# Side-chain edits in a minibinder against an RNA 2',3'-cyclic phosphodiesterase

The target was an RNA 2',3'-cyclic phosphodiesterase from the TACK group.

Target sequence: MGRIRTFVAVDLEDPQIAAKIGEVQRGIEATDNEVKSVELENLHITLKFLGSVDEALVPEIARALEGPDVAPFRARLFGVGAFPSVSRPRVIWVGVEEGREELIRLMRWVDSRLRRLGFPREDREPHPHLTIARVKWLRDRESLKRVLSSLLSTDFGEIEVREIRLKKSTLTPKGPIYETLASIPLRAEGD

Starting binder: MKELIEIIDRMLQYSEAIAKKRFKELIEEHGDLEEIRDALNSLDWSENPEIIVIMFEVLEEYEQ

Predicted starting complex, target first:
């Protein structure tokens, strides 16, 4: 009986938006800093990280996630930011404008459902974002800050959020490999 | 190094408060701050970026 690294997410599967993100990643990589970009096939918005879970619990986790109280919605991927800030970037992300409140509601709903299974409650306010890169070594802070500042209002386009996914992450020397363990649809209002 | 990465990776499943406490204990017991930084840099943060940012903030307190 194995343990697996698990999280709940909305995957980005729009190849045109992924290509735009790839262009931004190349601009960031061109600075004099050590940056690791997220592989385009791995792009996602995390709703809740579960960590290491007993694989036998996966069916129970999936059942707990059935029936989200959010109907399908559009999310506009907009702007580039960084944690903790663009002046001190460690994690570089794309933000959400339209659909942000729906994503926050989903994140809270997921957290609430999984607390019933003993997962820790989230301490921080939800901040929907799509991670695109991390900064391993910040060698030239000003060059990266200038690039990120130029991207604050970049419009990547809209996606339709129709489901949430329970994901498995396997760490390899080349980075993580993600697998979908379950897909849980959002139901239209009135269904 | 592989063991250190694995230990830190397990901390990602804890609450923020517990993860910070355990990471501080690891730093104090291990002592080699460069090796700990290399281990953090080897982890993929895309699925849980906020807690890893916190881990770097903790490490930076010891590096000063």
């Amino acid at each position: 009986m194995g343990r697996i690294r698990t999280f709940v997410a909305v995957d980005l599967e729009d190849p045109q938006i992924a290509a735009k993100i790839g262009e931004v990643q190349r601009g960031i990589e061109a600075t004099d800093n050590e940056v690791k970009s997220v592989e385009l096939e791995n792009l996602h918005i995390t709703l809740k990280f579960l960590g290491s879970v007993d694989e036998a619990l996966v069916p129970e986790i999936a059942r707990a996630l059935e029936g989200p109280d959010v109907a399908p919605f559009r999310a506009r991927l907009f702007g580039v930011g960084a944690f903790p800030s663009v002046s001190r970037p460690r994690v570089i992300w794309v933000g959400v404008e339209e659909g942000r409140e729906e994503l926050i509601r989903l994140m809270r709903w997921v957290d609430s459902r999984l607390r019933r299974l003993g997962f820790p409650r989230e301490d921080r306010e939800p901040h929907p974002h799509l991670t695109i890169a991390r900064v391993k070594w910040l060698r030239d802070r000003e060059s990266l800050k200038r690039v990120l500042s130029s991207l604050l209002s970049t419009d990547f386009g809209e996606i339709e959020v129709r489901e949430i996914r329970l994901k498995k992450s396997t760490l390899t020397p080349k980075g993580p490999i993600y697998e979908t363990l379950a897909s849980i649809p959002l139901r239209a209002e009135g269904d | 190094m592989k063991e250190l990465i694995e230990i830190i990776d397990r901390m990602l499943q804890y609450s923020e408060a517990i993860a910070k406490k355990r990471f501080k204990e690891l730093i104090e017991e291990h002592g080699d701050l460069e090796e700990i930084r290399d281990a953090l840099n080897s982890l993929d943060w895309s699925e849980n970026p906020e807690i890893i940012v916190i881990m770097f903030e903790v490490l930076e307190e010891y590096e000063q």

All structures and outcomes described here came from prediction, and none from measurement.

## D to S at position 9

Changing D to S at position 9, in the binder's first helix, was predicted to diminish binding. The aspartate had formed a salt bridge with target R5, which the short, neutral serine hardly reached. The starting design remained the current lead.

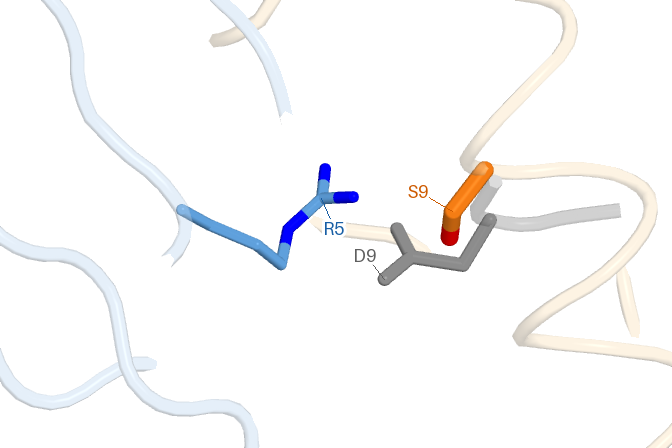
D to S at binder position 9 near target R5, with the old side chain gray, the new one orange and target residues blue. Dashes in these pictures mark polar contacts in a single prediction; a bond that most other predictions lack is treated as absent in the text.

## P to L at position 49, E to A at 50 and F to M at 56

These three edits in the fourth helix were together computed to be highly unfavorable. The original residues had rested against target V91 and H129, F83, and R90, respectively. The variant could not be placed reliably on the target, and no single edit could be blamed.

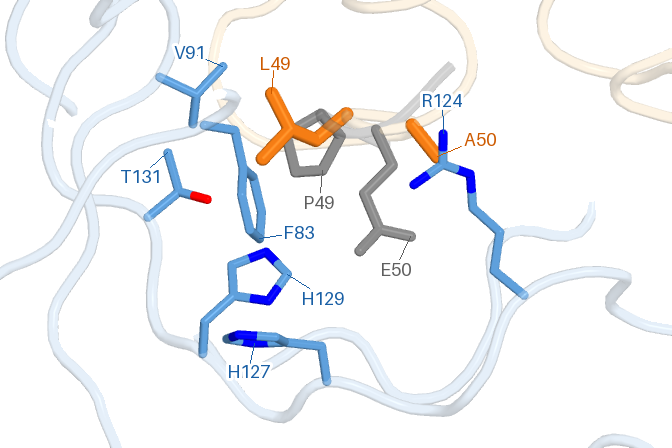
P to L at 49 and E to A at 50, overlaid on the earlier design's pose near target F83, V91 and H129.

## Q to T at position 13

The variant with Q to T at position 13 was predicted to bind more tightly and became the current lead. From the first helix, glutamine had lain against target G51 and hydrogen bonded to the backbone of S52. Threonine instead packed against target F49, whose ring may suit a compact side chain bearing a methyl group. Elsewhere, binder W45 gained contact with target V135.

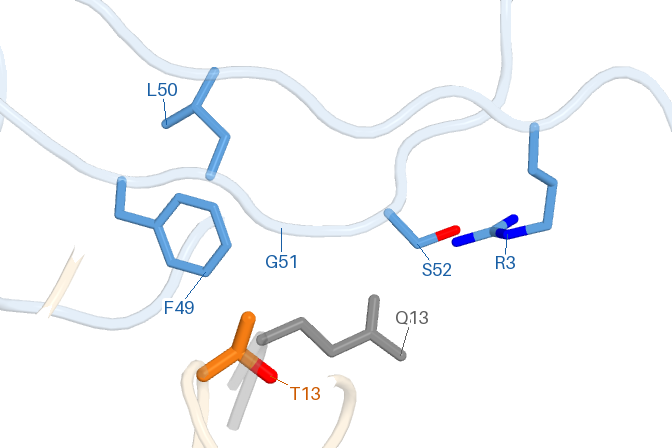
Q to T at binder position 13, with target F49, G51 and S52.

## W to H at position 45

W to H at position 45, in the loop before the fourth helix, was predicted to be harmless but was not adopted. Tryptophan had spanned target R90, V91, R134 and V135. Histidine touched only R134 but also hydrogen bonded to it, perhaps offsetting the lost surface.

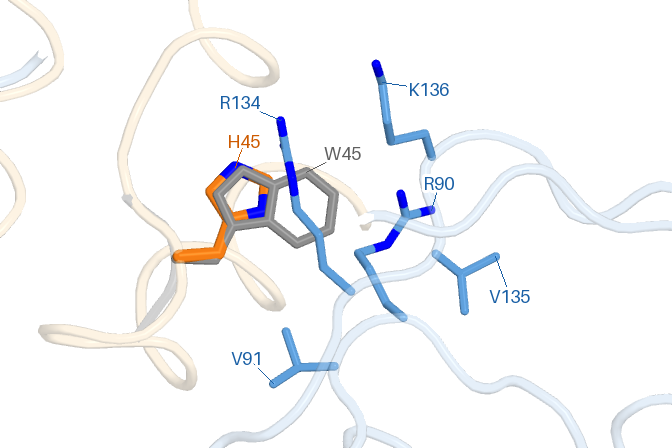
W to H at binder position 45, among target R90, V91, R134 and V135.

## S to L at position 46

In the same loop, S to L at position 46 was inferior by the score. Serine had sat against target T131, whereas leucine met V38 and P176 and made a backbone hydrogen bond to H44. Binder W45 lost its packing against target R90 and V135, suggesting that the bulkier neighbor had shifted the loop.

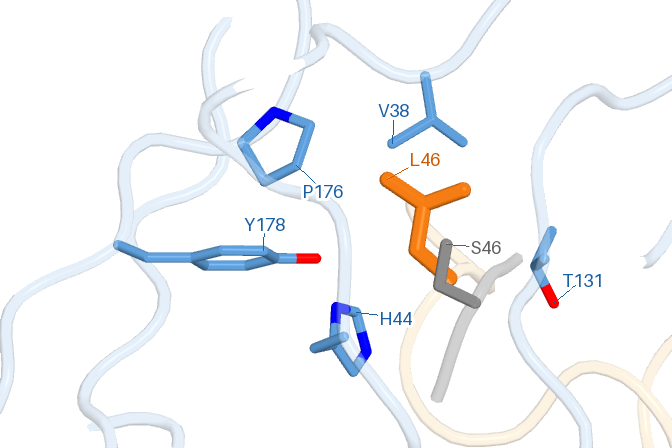
S to L at binder position 46, with target V38, H44, T131 and P176.

## I to E at position 5, D to T at 9 and E to R at 47

This combination was predicted to diminish binding sharply, and it gave no dependable bound structure. Binder I5 had only grazed target L171, but D9 had paired with target R5, and E47 in the loop had packed against target F7 and F49. Removing two acids and adding an arginine near a basic residue may have been costly, although the edits were not separated.

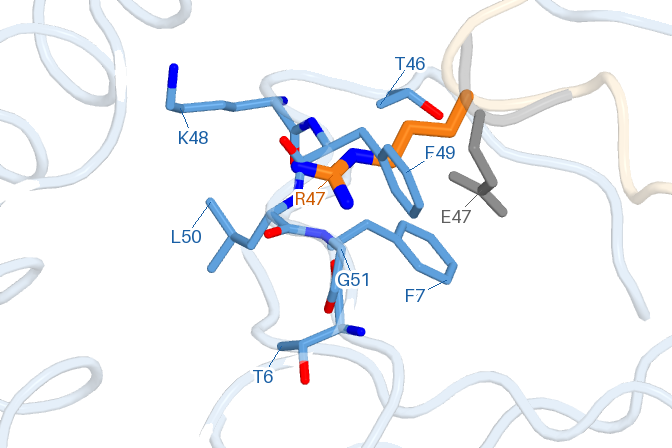
E to R at binder position 47, overlaid on the earlier design's pose near target F7, T46 and F49.

## V to G at position 53

Weaker binding was predicted for V to G at position 53. Valine had projected from the fourth helix onto target F83, P84 and R90, while glycine kept no consistent contact. The edit probably cost both nonpolar packing and helix stability.

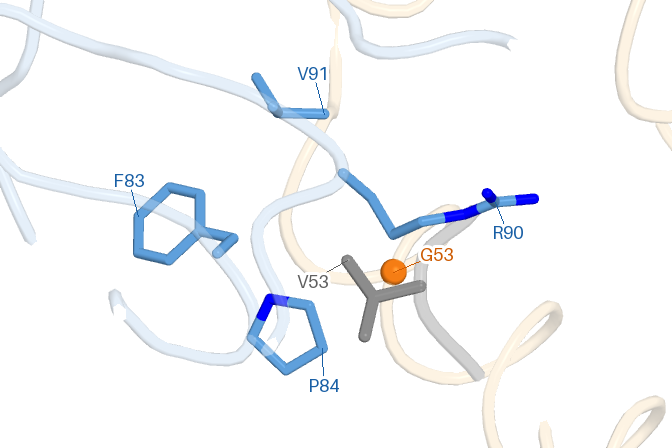
V to G at binder position 53, facing target F83, P84 and R90.

## R to Q at position 37

R to Q at position 37, in the third helix, was computed to be unfavorable. Both residues packed against target W137, and the edit removed a positive charge near target R90, so these contacts did not explain the result. Arginine may simply have been the better partner for an aromatic ring.

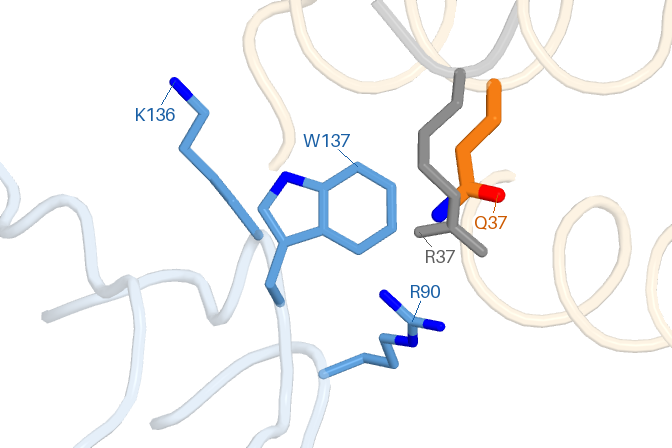
R to Q at binder position 37, with target R90 and W137.

## T to H at position 13

With T to H at position 13, the binder was predicted to bind far more weakly than the current lead. Histidine retained the packing against target F49 and added G51. Since the larger glutamine had also trailed threonine, the site seemed to prefer a compact residue over additional contact.

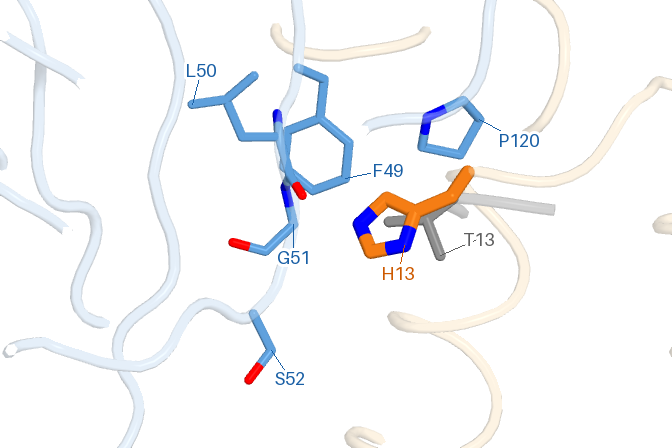
T to H at binder position 13, beside target F49 and G51.

## S to D at position 46

S to D at position 46 left the score essentially unchanged, and serine was retained. Aspartate kept the contact with target T131, added one with H44 and hydrogen bonded to both, while binder N41 lost its backbone hydrogen bond to target R134. Taken with leucine, this suggested a site suited to small polar residues.

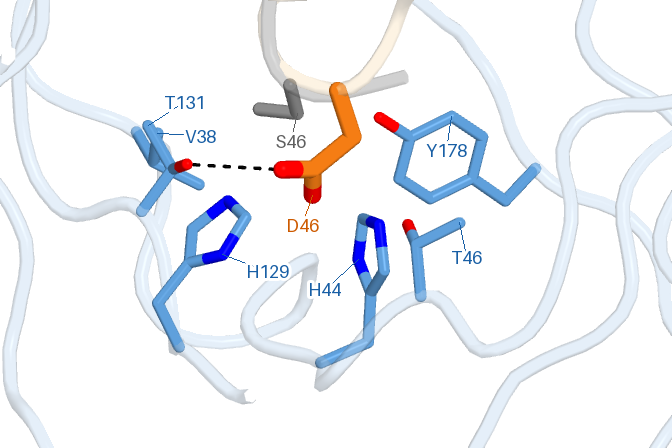
S to D at binder position 46, with target H44 and T131.

## D to N at position 9

D to N at position 9 was predicted to be very harmful. Asparagine still packed against target R5 but could not form the salt bridge. Because the two side chains are almost the same size, the comparison pointed to the importance of the negative charge.

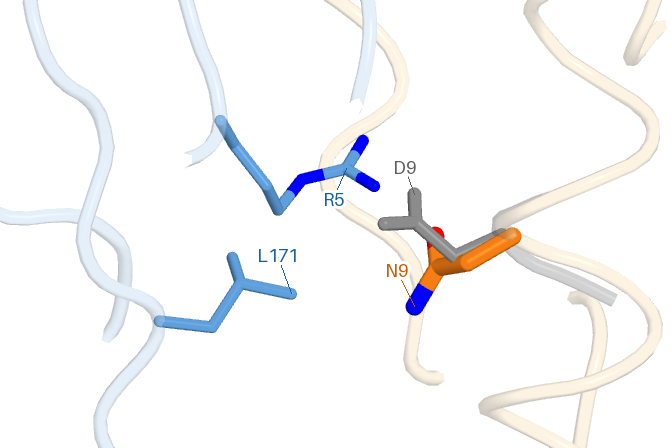
D to N at binder position 9, near target R5 and L171.

## L to M at position 43, F to Y at 56 and E to P at 57

The variant carrying these edits was predicted to bind more weakly. Methionine in the loop preserved the backbone hydrogen bond to target R134, and tyrosine still lay against R90. Proline lost the glutamate's marginal contact with target P84 and R88, and binder E16 lost its salt bridge to target R124. Proline may have distorted the fourth helix, but its effect was not isolated.

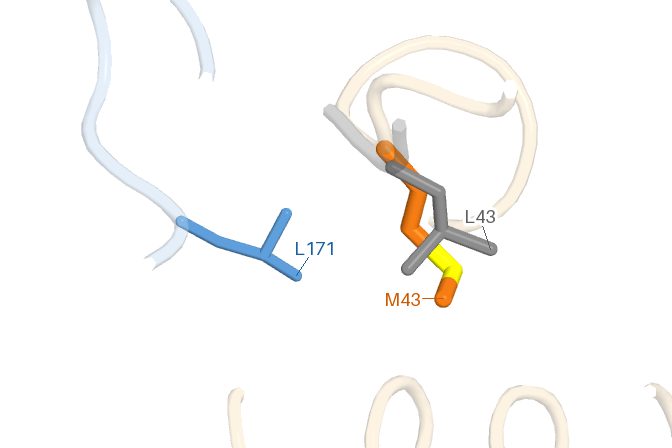
L to M at binder position 43, with target L171.

## N to K at position 48

N to K at position 48 was predicted to boost binding greatly, and this variant became the current lead. The loop asparagine had hydrogen bonded to target R124. Lysine packed against target F49 and formed a salt bridge with E122, apparently using both its hydrocarbon stem and its charged tip. Binder E16 also gained contacts with target D123, although binder E50 lost a salt bridge to target R124.

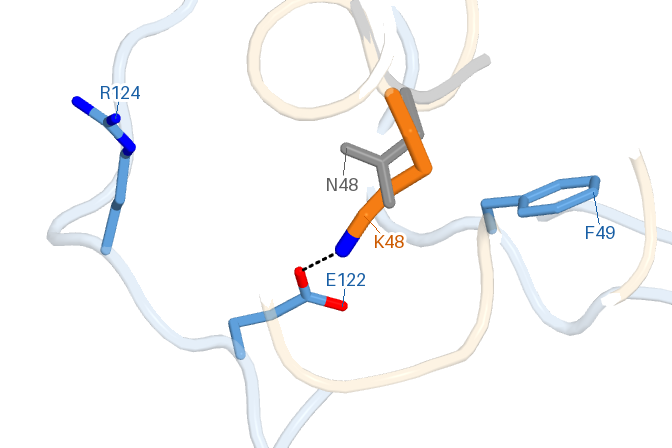
N to K at binder position 48, with target F49, E122 and R124.

## W to V at position 45

W to V at position 45 proved inferior by the score. Valine kept the contacts with target V91 and R134 but lost R90 and V135. Unlike histidine, it offered neither a flat ring nor a side-chain hydrogen bond, which may explain why it compensated less well.

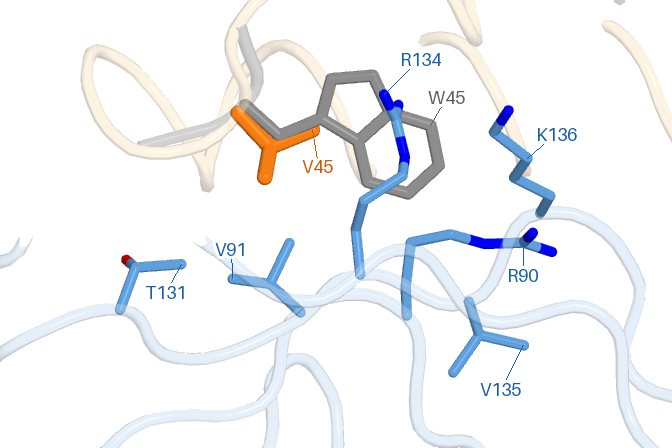
W to V at binder position 45, among target R90, V91, R134 and V135.

## E to S at position 47

The edit of E to S at position 47 was predicted to be neutral and was not carried forward. In the current lead, glutamate packed against target F7 and F49 and hydrogen bonded to H44 and T46. Serine kept F49 and hydrogen bonded to target R5 instead, suggesting that a negative charge was dispensable here.

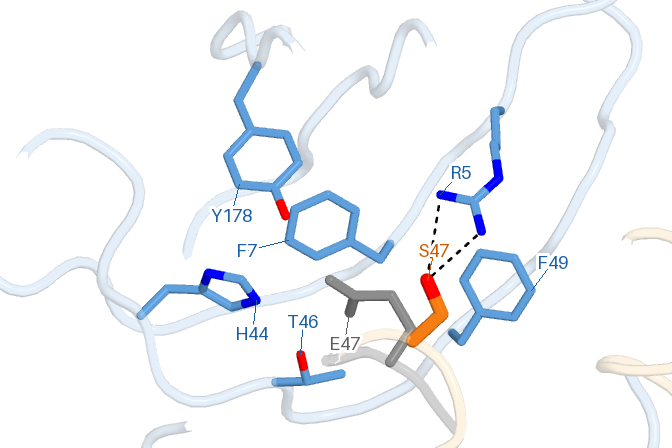
E to S at binder position 47, with target R5, F7, H44, T46 and F49.

## D to E at position 9

D to E at position 9 was computed to be unfavorable. Glutamate preserved both the packing and the salt bridge with target R5, so the contacts offered no explanation. Alongside serine and asparagine, it suggested that aspartate's length mattered as well as its charge.

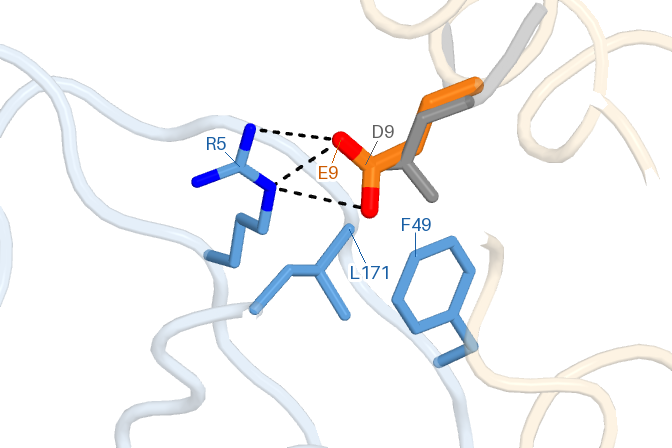
D to E at binder position 9, near target R5, F49 and L171.

## N to Q at position 41, E to Q at 47 and E to Q at 50

Together, these edits were predicted to be helpful and were retained. In the third helix, Q41 kept the contacts with target R134 and K136 and added a hydrogen bond to the K136 backbone. Q47 reproduced the glutamate's contacts. Q50 still packed against target R124, gained F83 and no longer placed a negative charge near E122. Relief of that repulsion may have contributed, but no edit could be credited individually.

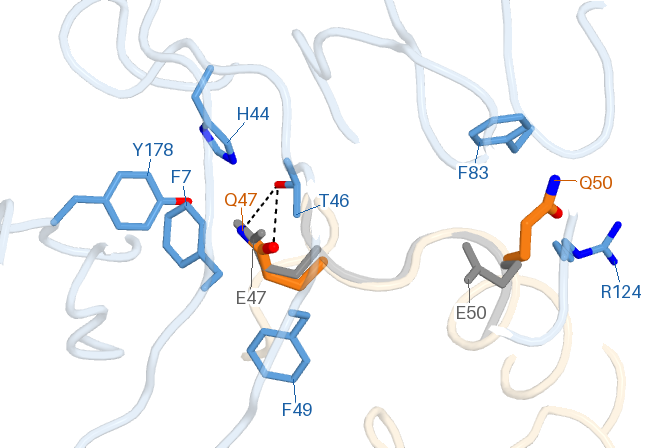
E to Q at binder positions 47 and 50, with target F7, H44, T46, F49, F83 and R124.

## What the target wants from a binder

The best design combined T13, Q41, Q47, K48 and Q50. It had a confidently modelled interface and was predicted to bind far more tightly than the starting binder.

Final binder: MKELIEIIDRMLTYSEAIAKKRFKELIEEHGDLEEIRDALQSLDWSQKPQIIVIMFEVLEEYEQ

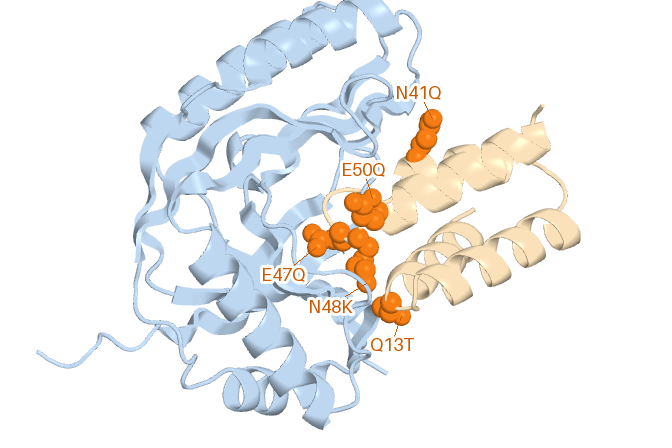
The final complex, with the target pale blue, the binder pale orange and side chains that differ from the start shown as orange spheres.

The predictions favored aspartate at binder position 9 against target R5, a compact threonine at 13 against target F49, and lysine at 48 reaching both target F49 and E122. They also favored arginine at 37 beside target W137 and valine at 53 on target F83 and P84. In the binder's loop, they supported tryptophan or histidine at 45 against target R134, a small polar residue at 46, and a polar residue at 47 that did not need a charge. Glutamines at 41, 47 and 50 were favored as a set.

The edits to avoid, by the same predictions, were serine, asparagine or glutamate at binder position 9, histidine at 13, glutamine at 37, valine at 45, leucine at 46 and glycine at 53. Leucine at 49, arginine at 47 and proline at 57 appeared only in unfavorable combinations, so they remained suspect without being individually implicated.